The target is the bacterial ribosomal silencing factor RsfS.

Target sequence: MTISSKTREITQVAAHAIIEKIGTDLIAIDLSDQLVLSEVFLIATGQNSAQVDSIADEVERKLQAIGEKPARREKGAEWILLDYSDLVVHIQSVELRKYYMLDRLWNDCPTIELDAVKEAALNGR

Starting antibody Fv, with heavy (HC) and light (LC) chains each numbered sequentially: VH: QITLKESGPTLVKPTQTLTLTCTFSGFSLDTDGMAVSWIRQPPGKALEWLASILSSDYKYYNPSLKSRLTVTKDTSKNQVVLTMTNMDPVDTATYYCARVENAQIDYWGQGTLVTVSS VL: DIQMTQSPSSLSTSVGDRVTITCRASQDVIGMLAWYQQKPGKAPKLLIYDARRLQSGVASRFSGSGSGTDFTFTISSLQPEDVATYFCQQHSFTPVTFGQGTKLEIK

Predicted starting complex, target first:
Amino acid sequence: MTISSKTREITQVAAHAIIEKIGTDLIAIDLSDQLVLSEVFLIATGQNSAQVDSIADEVERKLQAIGEKPARREKGAEWILLDYSDLVVHIQSVELRKYYMLDRLWNDCPTIELDAVKEAALNGR
Amino acid sequence: QITLKESGPTLVKPTQTLTLTCTFSGFSLDTDGMAVSWIRQPPGKALEWLASILSSDYKYYNPSLKSRLTVTKDTSKNQVVLTMTNMDPVDTATYYCARVENAQIDYWGQGTLVTVSS
Amino acid sequence: DIQMTQSPSSLSTSVGDRVTITCRASQDVIGMLAWYQQKPGKAPKLLIYDARRLQSGVASRFSGSGSGTDFTFTISSLQPEDVATYFCQQHSFTPVTFGQGTKLEIK
Repeated sequence: MTISSKTREITQVAAHAIIEKIGTDLIAIDLSDQLVLSEVFLIATGQNSAQVDSIADEVERKLQAIGEKPARREKGAEWILLDYSDLVVHIQSVELRKYYMLDRLWNDCPTIELDAVKEAALNGR
Repeated sequence: QITLKESGPTLVKPTQTLTLTCTFSGFSLDTDGMAVSWIRQPPGKALEWLASILSSDYKYYNPSLKSRLTVTKDTSKNQVVLTMTNMDPVDTATYYCARVENAQIDYWGQGTLVTVSS
Repeated sequence: DIQMTQSPSSLSTSVGDRVTITCRASQDVIGMLAWYQQKPGKAPKLLIYDARRLQSGVASRFSGSGSGTDFTFTISSLQPEDVATYFCQQHSFTPVTFGQGTKLEIK
């Protein structure tokens, strides 16, 4: 299966929100060929719990602006998960990124190129 | 060889504070992604996670018990200490410490039975 | 908190039989699910992590599958030494939570 155009669009909107709030280590994992509920798993890092909150709030705000609201929002001490069904966004502090290593769950899946990450890399050279 | 061993009192009176020490070898709690967790198992019941302490010194506590729990580490001694206040007979359980690598509990101590009674 | 519900609570079967135990999470645990074996008087032993990955040194007759909220643990051919209680565990979210256990016996 392939990722729907809607899922691609909301993934790019979420990634822009994350970059605008200075999120780092973004990775978007293509789950469309897996027998799972979501098509994309987007992972990002904030420097601390306050930035994790700020990133999540901006993602919600930008997606709400295009008519998307999460089916579920989960929060721990220094992480937030935003579940948009076909897209799951997981934002973690630096320490929790190292602790959970969520990337390993799907390390044999393709990744999706994120416009915001590419633009940021060109501007920060 | 990765090993963990729990030590401390096996009998505690109600209202007293329990202090347990986990002494481990074969790994360092200074390594990124490492943690030590405390888990208990009341007789005949399910396992219950109590607390974790990460290599960064970040601490997680079970919310239902958070006001009663403190976890600390001494990395130079390869020790983690759990303190649980205001013990009650319902806290009678086998207490385990365990290594966590990248959020996965993989090696357990043998456990120590702590009985809370008058 | 994420509740982990195992089925069945106990199981009695014959050597050589295929054993299946299921675990249901009250919400999506993102594949961070483990299976443990616990024999009487001993600490749990990790068998399966990340839903389907076999821990080093564990026999290949043990396997795991599932995603989201529904997970399955399988012993392909039951051996006498497999008599134990089996637990599932999620570690995607705090508090870390365990299933109530499945006691496996031989007829």

All structures and binding outcomes described here are computed predictions, not experimental measurements.

## Design 1

HC D32Y + LC D28E replaces two aspartates whose contacts are unknown, since the starting Fv cannot be reliably placed on the target. The prediction: a worse binder. The variant is not reliably placed either, leaving the result unexplained, and the starting Fv remains the baseline.

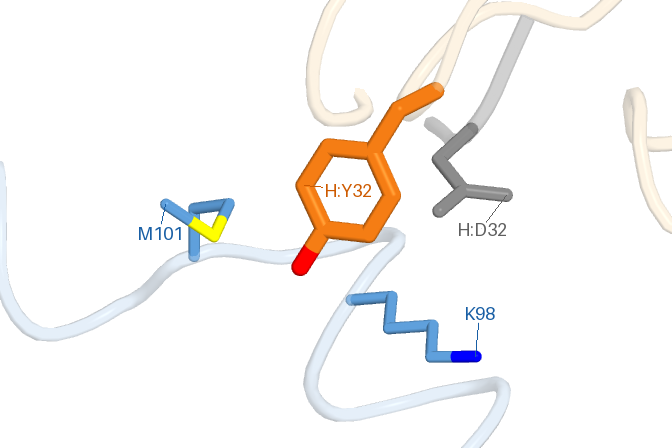
HC D32Y with target Lys98 and Met101; in close-ups, the old side chain is gray, the new one orange and target residues blue. Here and below, any dashes link polar atoms that lie close in one sampled model; the text follows the consensus of the predictions, so the two can differ.

## Design 2

HC N102H + LC I30F alters CDR-H3 and CDR-L1, again at residues with unknown contacts. The pair is predicted to make the Fv bind far better, and becomes the baseline.

In the now defined complex, HC His102 hydrogen-bonds to the backbone of target Lys98 and Tyr99, rests against Met101, and bonds to Arg104 through its own backbone. LC Phe30 meets target Phe41, Arg72, Leu81 and Val88. Both polar anchoring and hydrophobic burial may contribute, but their effects are not separated.

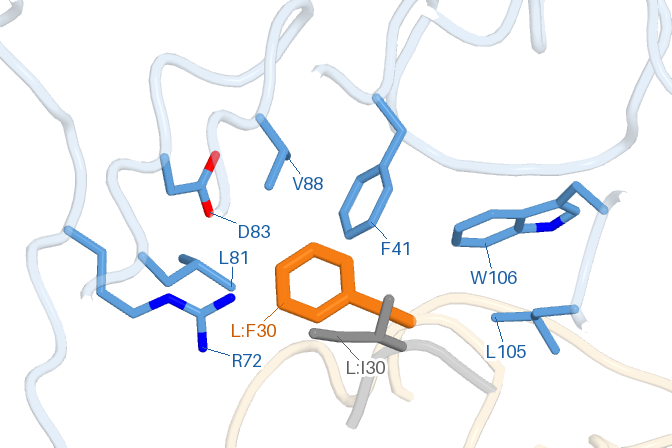
LC I30F with target Phe41, Arg72, Leu81 and Val88.

## Design 3

LC S92F replaces a CDR-L3 serine that grazes target Trp79. Carrying it, the Fv is expected to attach more firmly, and the mutation is kept.

LC Phe92 packs against target Phe41, Leu81, His90 and Leu102, and its backbone hydrogen-bonds to Tyr100. The ring probably fills a largely nonpolar space that serine leaves open. Elsewhere, LC Met32 reaches target Tyr100, and HC Ser56 hydrogen-bonds to target Glu95.

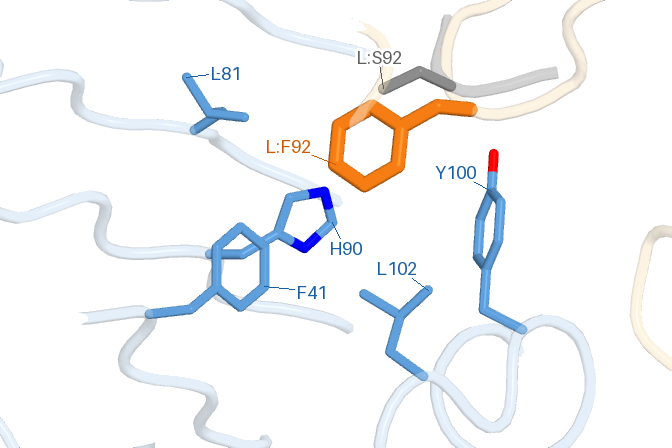
LC S92F with target Phe41, Leu81, His90, Tyr100 and Leu102.

## Design 4

HC S56K + HC Y60I replaces a CDR-H2 serine hydrogen-bonded to target Glu95 and a tyrosine lying against target Leu96 and Tyr99. Predicted binding versus the baseline: about equivalent. Neither is kept.

HC Lys56 touches target Glu95 without the hydrogen bond, HC Ile60 contacts target Ala77, and HC Asp32 approaches the like-charged Glu95. The original contacts may be dispensable, or opposing effects may cancel.

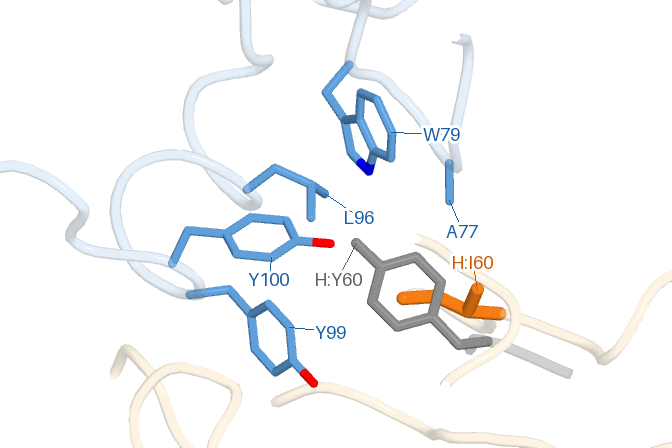
HC Y60I with target Ala77, Leu96 and Tyr99.

## Design 5

HC H102F replaces the histidine that contacts target Met101 and hydrogen-bonds to the Lys98 backbone. It leaves predicted binding essentially unchanged and is not adopted.

HC Phe102 loses that bond but packs against target Met101 and Arg104, keeping its backbone bond to the latter. Added packing may compensate, as may a new hydrogen bond from HC Tyr60 to target Tyr99.

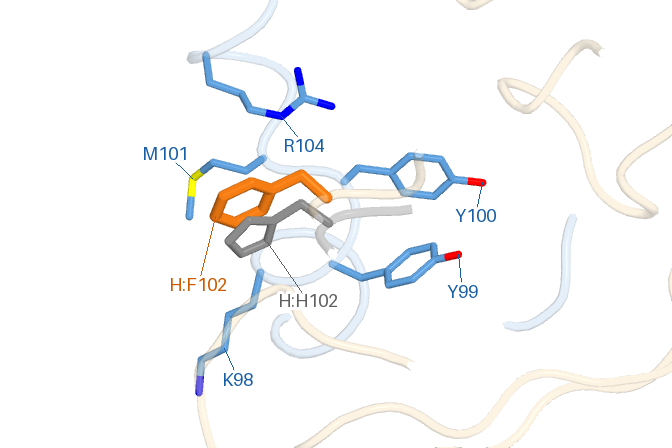
HC H102F with target Lys98, Met101 and Arg104.

## Design 6

HC A35F + LC F92L changes a CDR-H1 alanine that skims target Tyr99 and the ring seated against target Phe41, Leu81, His90 and Leu102. The computed result: a worse binder, so the baseline stands.

Of those four partners, LC Leu92 keeps only Leu102. HC Phe35 meets target Tyr99, while HC Val100 loses it. Lost packing at LC 92 is a plausible cause given design 3, though crowding by HC Phe35 could also matter.

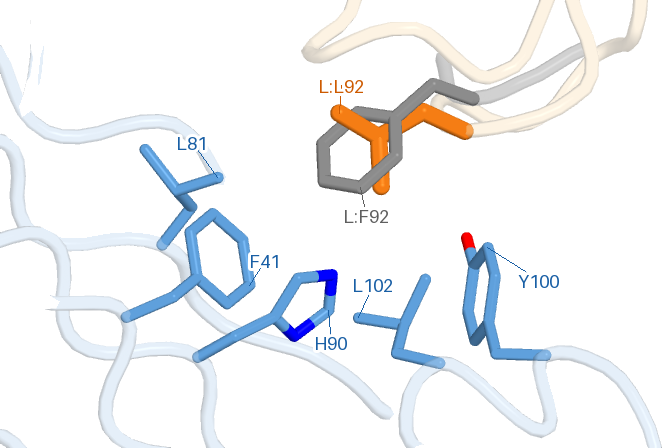
LC F92L with target Phe41, Leu81, His90 and Leu102.

## Design 7

LC F30Y adds a hydroxyl to the ring contacting target Phe41, Leu81, Val88 and Trp106. As modelled, the Fv binds much as before, and phenylalanine stays.

LC Tyr30 loses target Trp106 but keeps the other three and hydrogen-bonds to Arg72 and Asp83. These bonds may only repay the cost of stripping water from the hydroxyl.

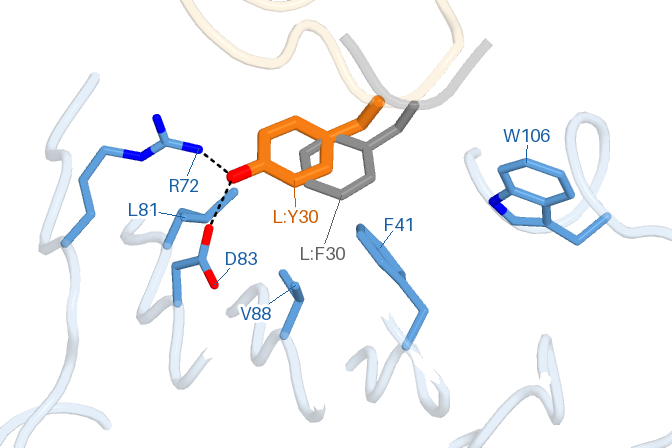
LC F30Y with target Phe41, Arg72, Asp83 and Trp106.

## Design 8

HC Q104N shortens a CDR-H3 residue with no persistent target contact. With it, the Fv is predicted to attach about as firmly, and the baseline is retained. HC Asn104 only brushes target Arg104, suggesting that neither amide contributes much.

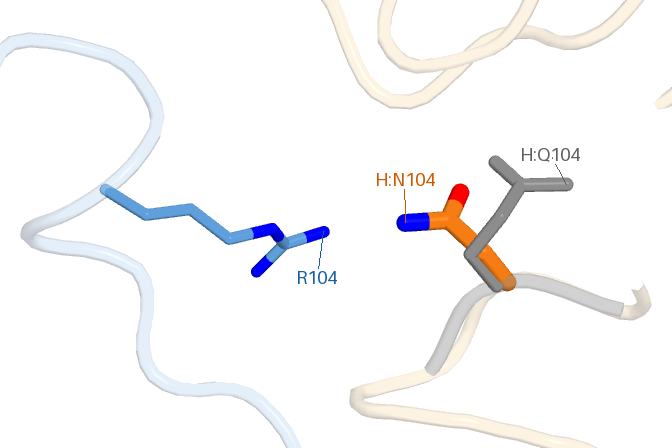
HC Q104N with target Arg104.

## Design 9

HC S55Q + LC H91N changes a CDR-H2 serine lacking stable target contact and a CDR-L3 histidine that lightly touches target Tyr100 and Arg104. Relative to the baseline, computed binding is stronger, and both are carried forward.

HC Gln55 remains unengaged and LC Asn91 only grazes target Tyr100, so their contacts do not explain the gain. It may be indirect: HC Tyr60 now hydrogen-bonds to target Tyr99 and LC Arg53 to the target Arg104 backbone, although LC Phe92 loses its backbone bond.

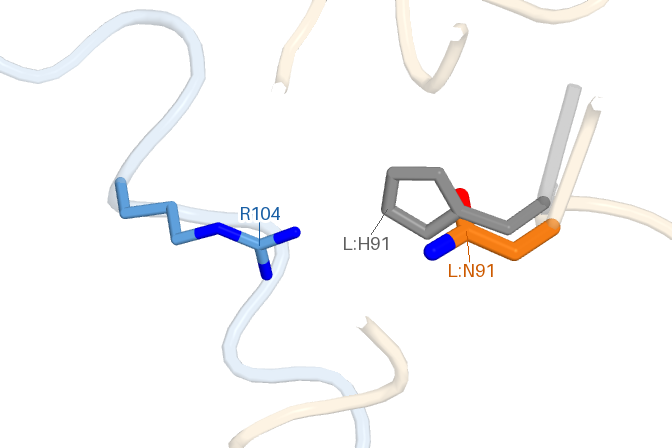
LC H91N with target Arg104.

## Design 10

LC Q27K replaces a CDR-L1 glutamine that lies against and hydrogen-bonds to target Arg72. It leaves modelled binding about the same and is set aside. LC Lys27 instead forms a salt bridge with target Glu74, apparently trading one polar interaction for another of similar value.

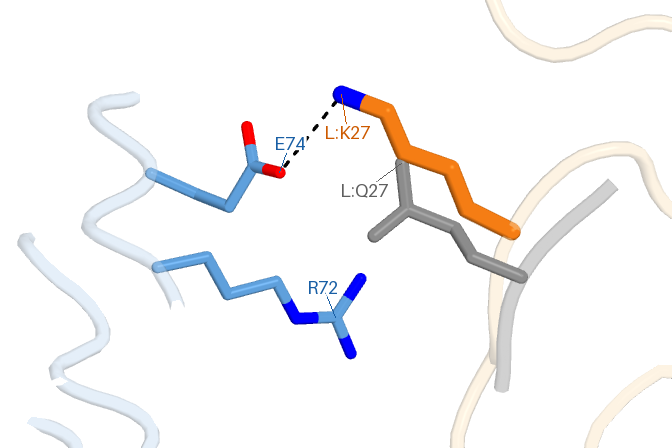
LC Q27K with target Arg72 and Glu74.

## Design 11

LC F93L removes a CDR-L3 ring resting on target Glu74 and Trp79. The predicted outcome: a worse binder, which is not kept.

LC Leu93 touches only target Trp79, and neighbouring LC Phe92 loses target Leu102. A flat ring probably covers the tryptophan better than branched leucine does, and may help position the loop.

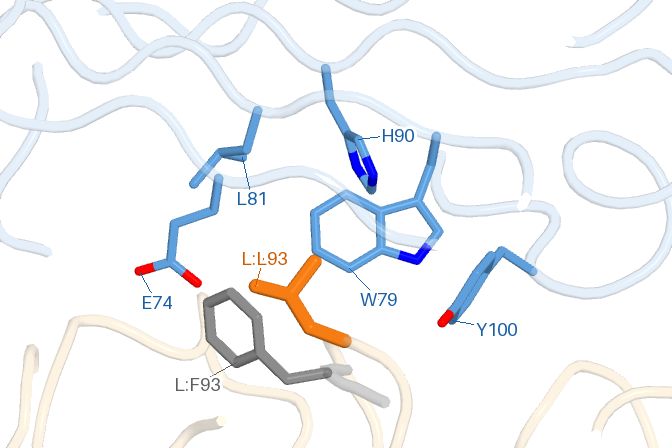
LC F93L with target Glu74 and Trp79.

## Design 12

HC L54Y enlarges a CDR-H2 leucine that abuts target Tyr99. The mutation is predicted to make the Fv bind far worse, and leucine is retained. No reliable complex emerges, so the new contacts are unknown; tyrosine may be too bulky for this space.

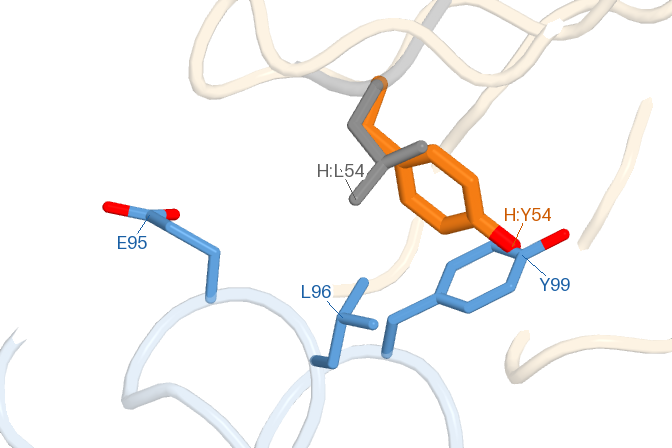
HC L54Y, overlaid on the baseline pose, with target Glu95, Leu96 and Tyr99.

## Design 13

HC H102E + LC F93L changes the histidine engaging target Lys98, Tyr99, Met101 and Arg104, and the ring on target Glu74 and Trp79. Carrying both, the Fv is expected to attach less firmly, and neither is adopted.

HC Glu102 gains a salt bridge with target Arg104 but loses the bonds to the Lys98 and Tyr99 backbone. LC Leu93 again touches only target Trp79. LC F93L, unfavorable alone, could account for the loss, leaving the glutamate's effect unresolved.

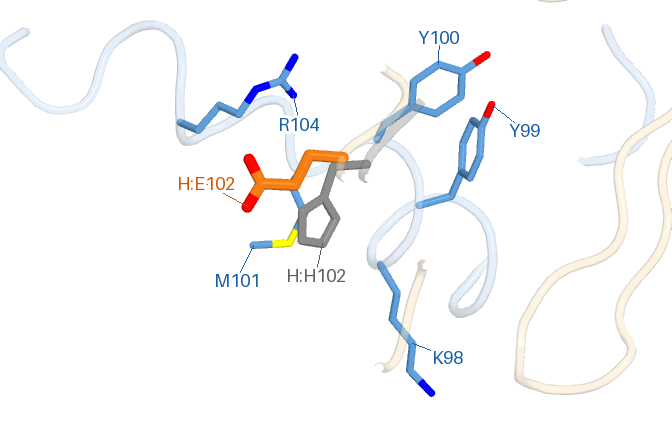
HC H102E with target Lys98, Tyr99, Met101 and Arg104.

## Design 14

LC F30I + LC F93L removes two rings, one against target Phe41, Val88 and Trp106, the other against Glu74 and Trp79. Predicted binding versus the baseline: weaker. Both phenylalanines stay.

LC Ile30 contacts target Phe41, Leu105 and Trp106, and LC Leu93 keeps both partners. As in design 11, LC Phe92 loses target Leu102, so LC F93L may again be responsible; any cost of LC F30I is not isolated.

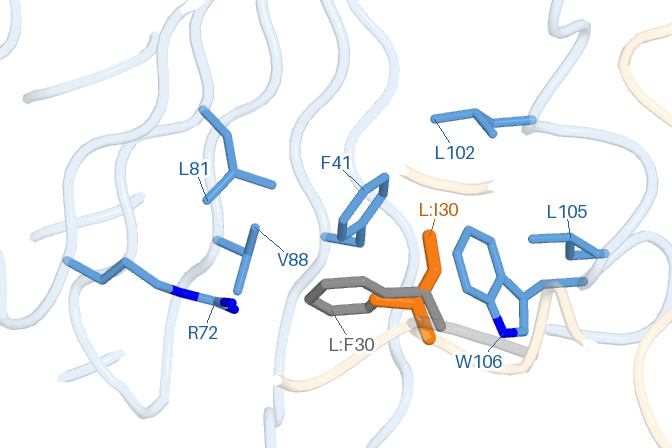
LC F30I with target Phe41, Val88, Leu105 and Trp106.

## Design 15

LC G31L replaces a CDR-L1 glycine that makes no consistent target contact. It strengthens predicted binding and joins the baseline.

LC Leu31 lies against target Leu105 and Trp106, probably burying nonpolar helix surface that glycine cannot reach. Meanwhile, HC Tyr60 exchanges its hydrogen bond to target Tyr99 for packing against Ala77 and Leu96.

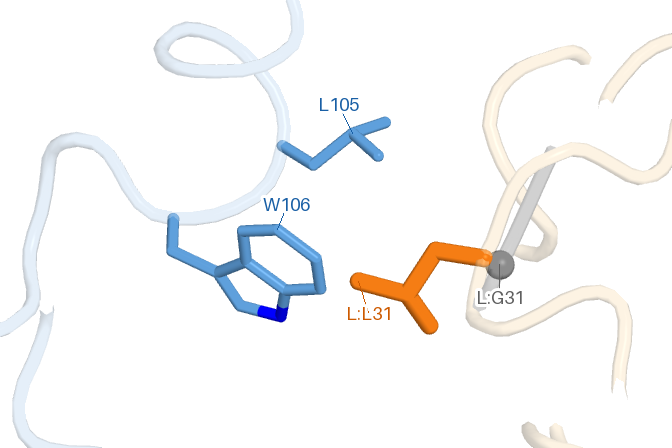
LC G31L with target Leu105 and Trp106.

## Final design and target preferences

The best design carries HC S55Q + HC N102H + LC I30F + LC G31L + LC H91N + LC S92F. It is predicted to bind far better than the starting Fv, with a confidently modelled interface.

Final sequence: VH: QITLKESGPTLVKPTQTLTLTCTFSGFSLDTDGMAVSWIRQPPGKALEWLASILQSDYKYYNPSLKSRLTVTKDTSKNQVVLTMTNMDPVDTATYYCARVEHAQIDYWGQGTLVTVSS VL: DIQMTQSPSSLSTSVGDRVTITCRASQDVFLMLAWYQQKPGKAPKLLIYDARRLQSGVASRFSGSGSGTDFTFTISSLQPEDVATYFCQQNFFTPVTFGQGTKLEIK

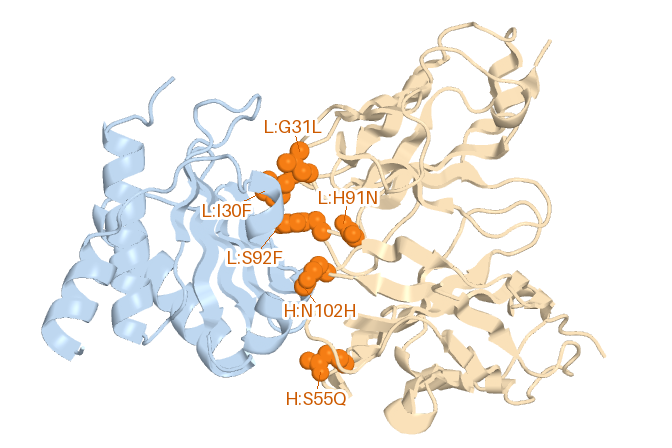
The final complex, with RsfS pale blue, the Fv pale orange and side chains differing from the start as orange spheres.

The predictions chiefly favor hydrophobic coverage by the light chain. Single mutations support phenylalanine at LC 92 against target Phe41, Leu81, His90 and Leu102, phenylalanine at LC 93 against target Trp79, and leucine at LC 31 against target Leu105 and Trp106. At LC 30, phenylalanine and tyrosine serve similarly, though the ring's benefit is never isolated.

The heavy chain grips the region around target Tyr99, with leucine favored at HC 54 and either histidine or phenylalanine accepted at HC 102. HC Gln55 and LC Asn91 are supported only as a pair. Polar contacts complete the site, including an untested salt bridge from LC Asp50 to target Arg104, but new polar interactions at LC 27 and LC 30 bring no predicted gain.

The predictions argue against tyrosine at HC 54, leucine at LC 93 and, less conclusively, leucine at LC 92.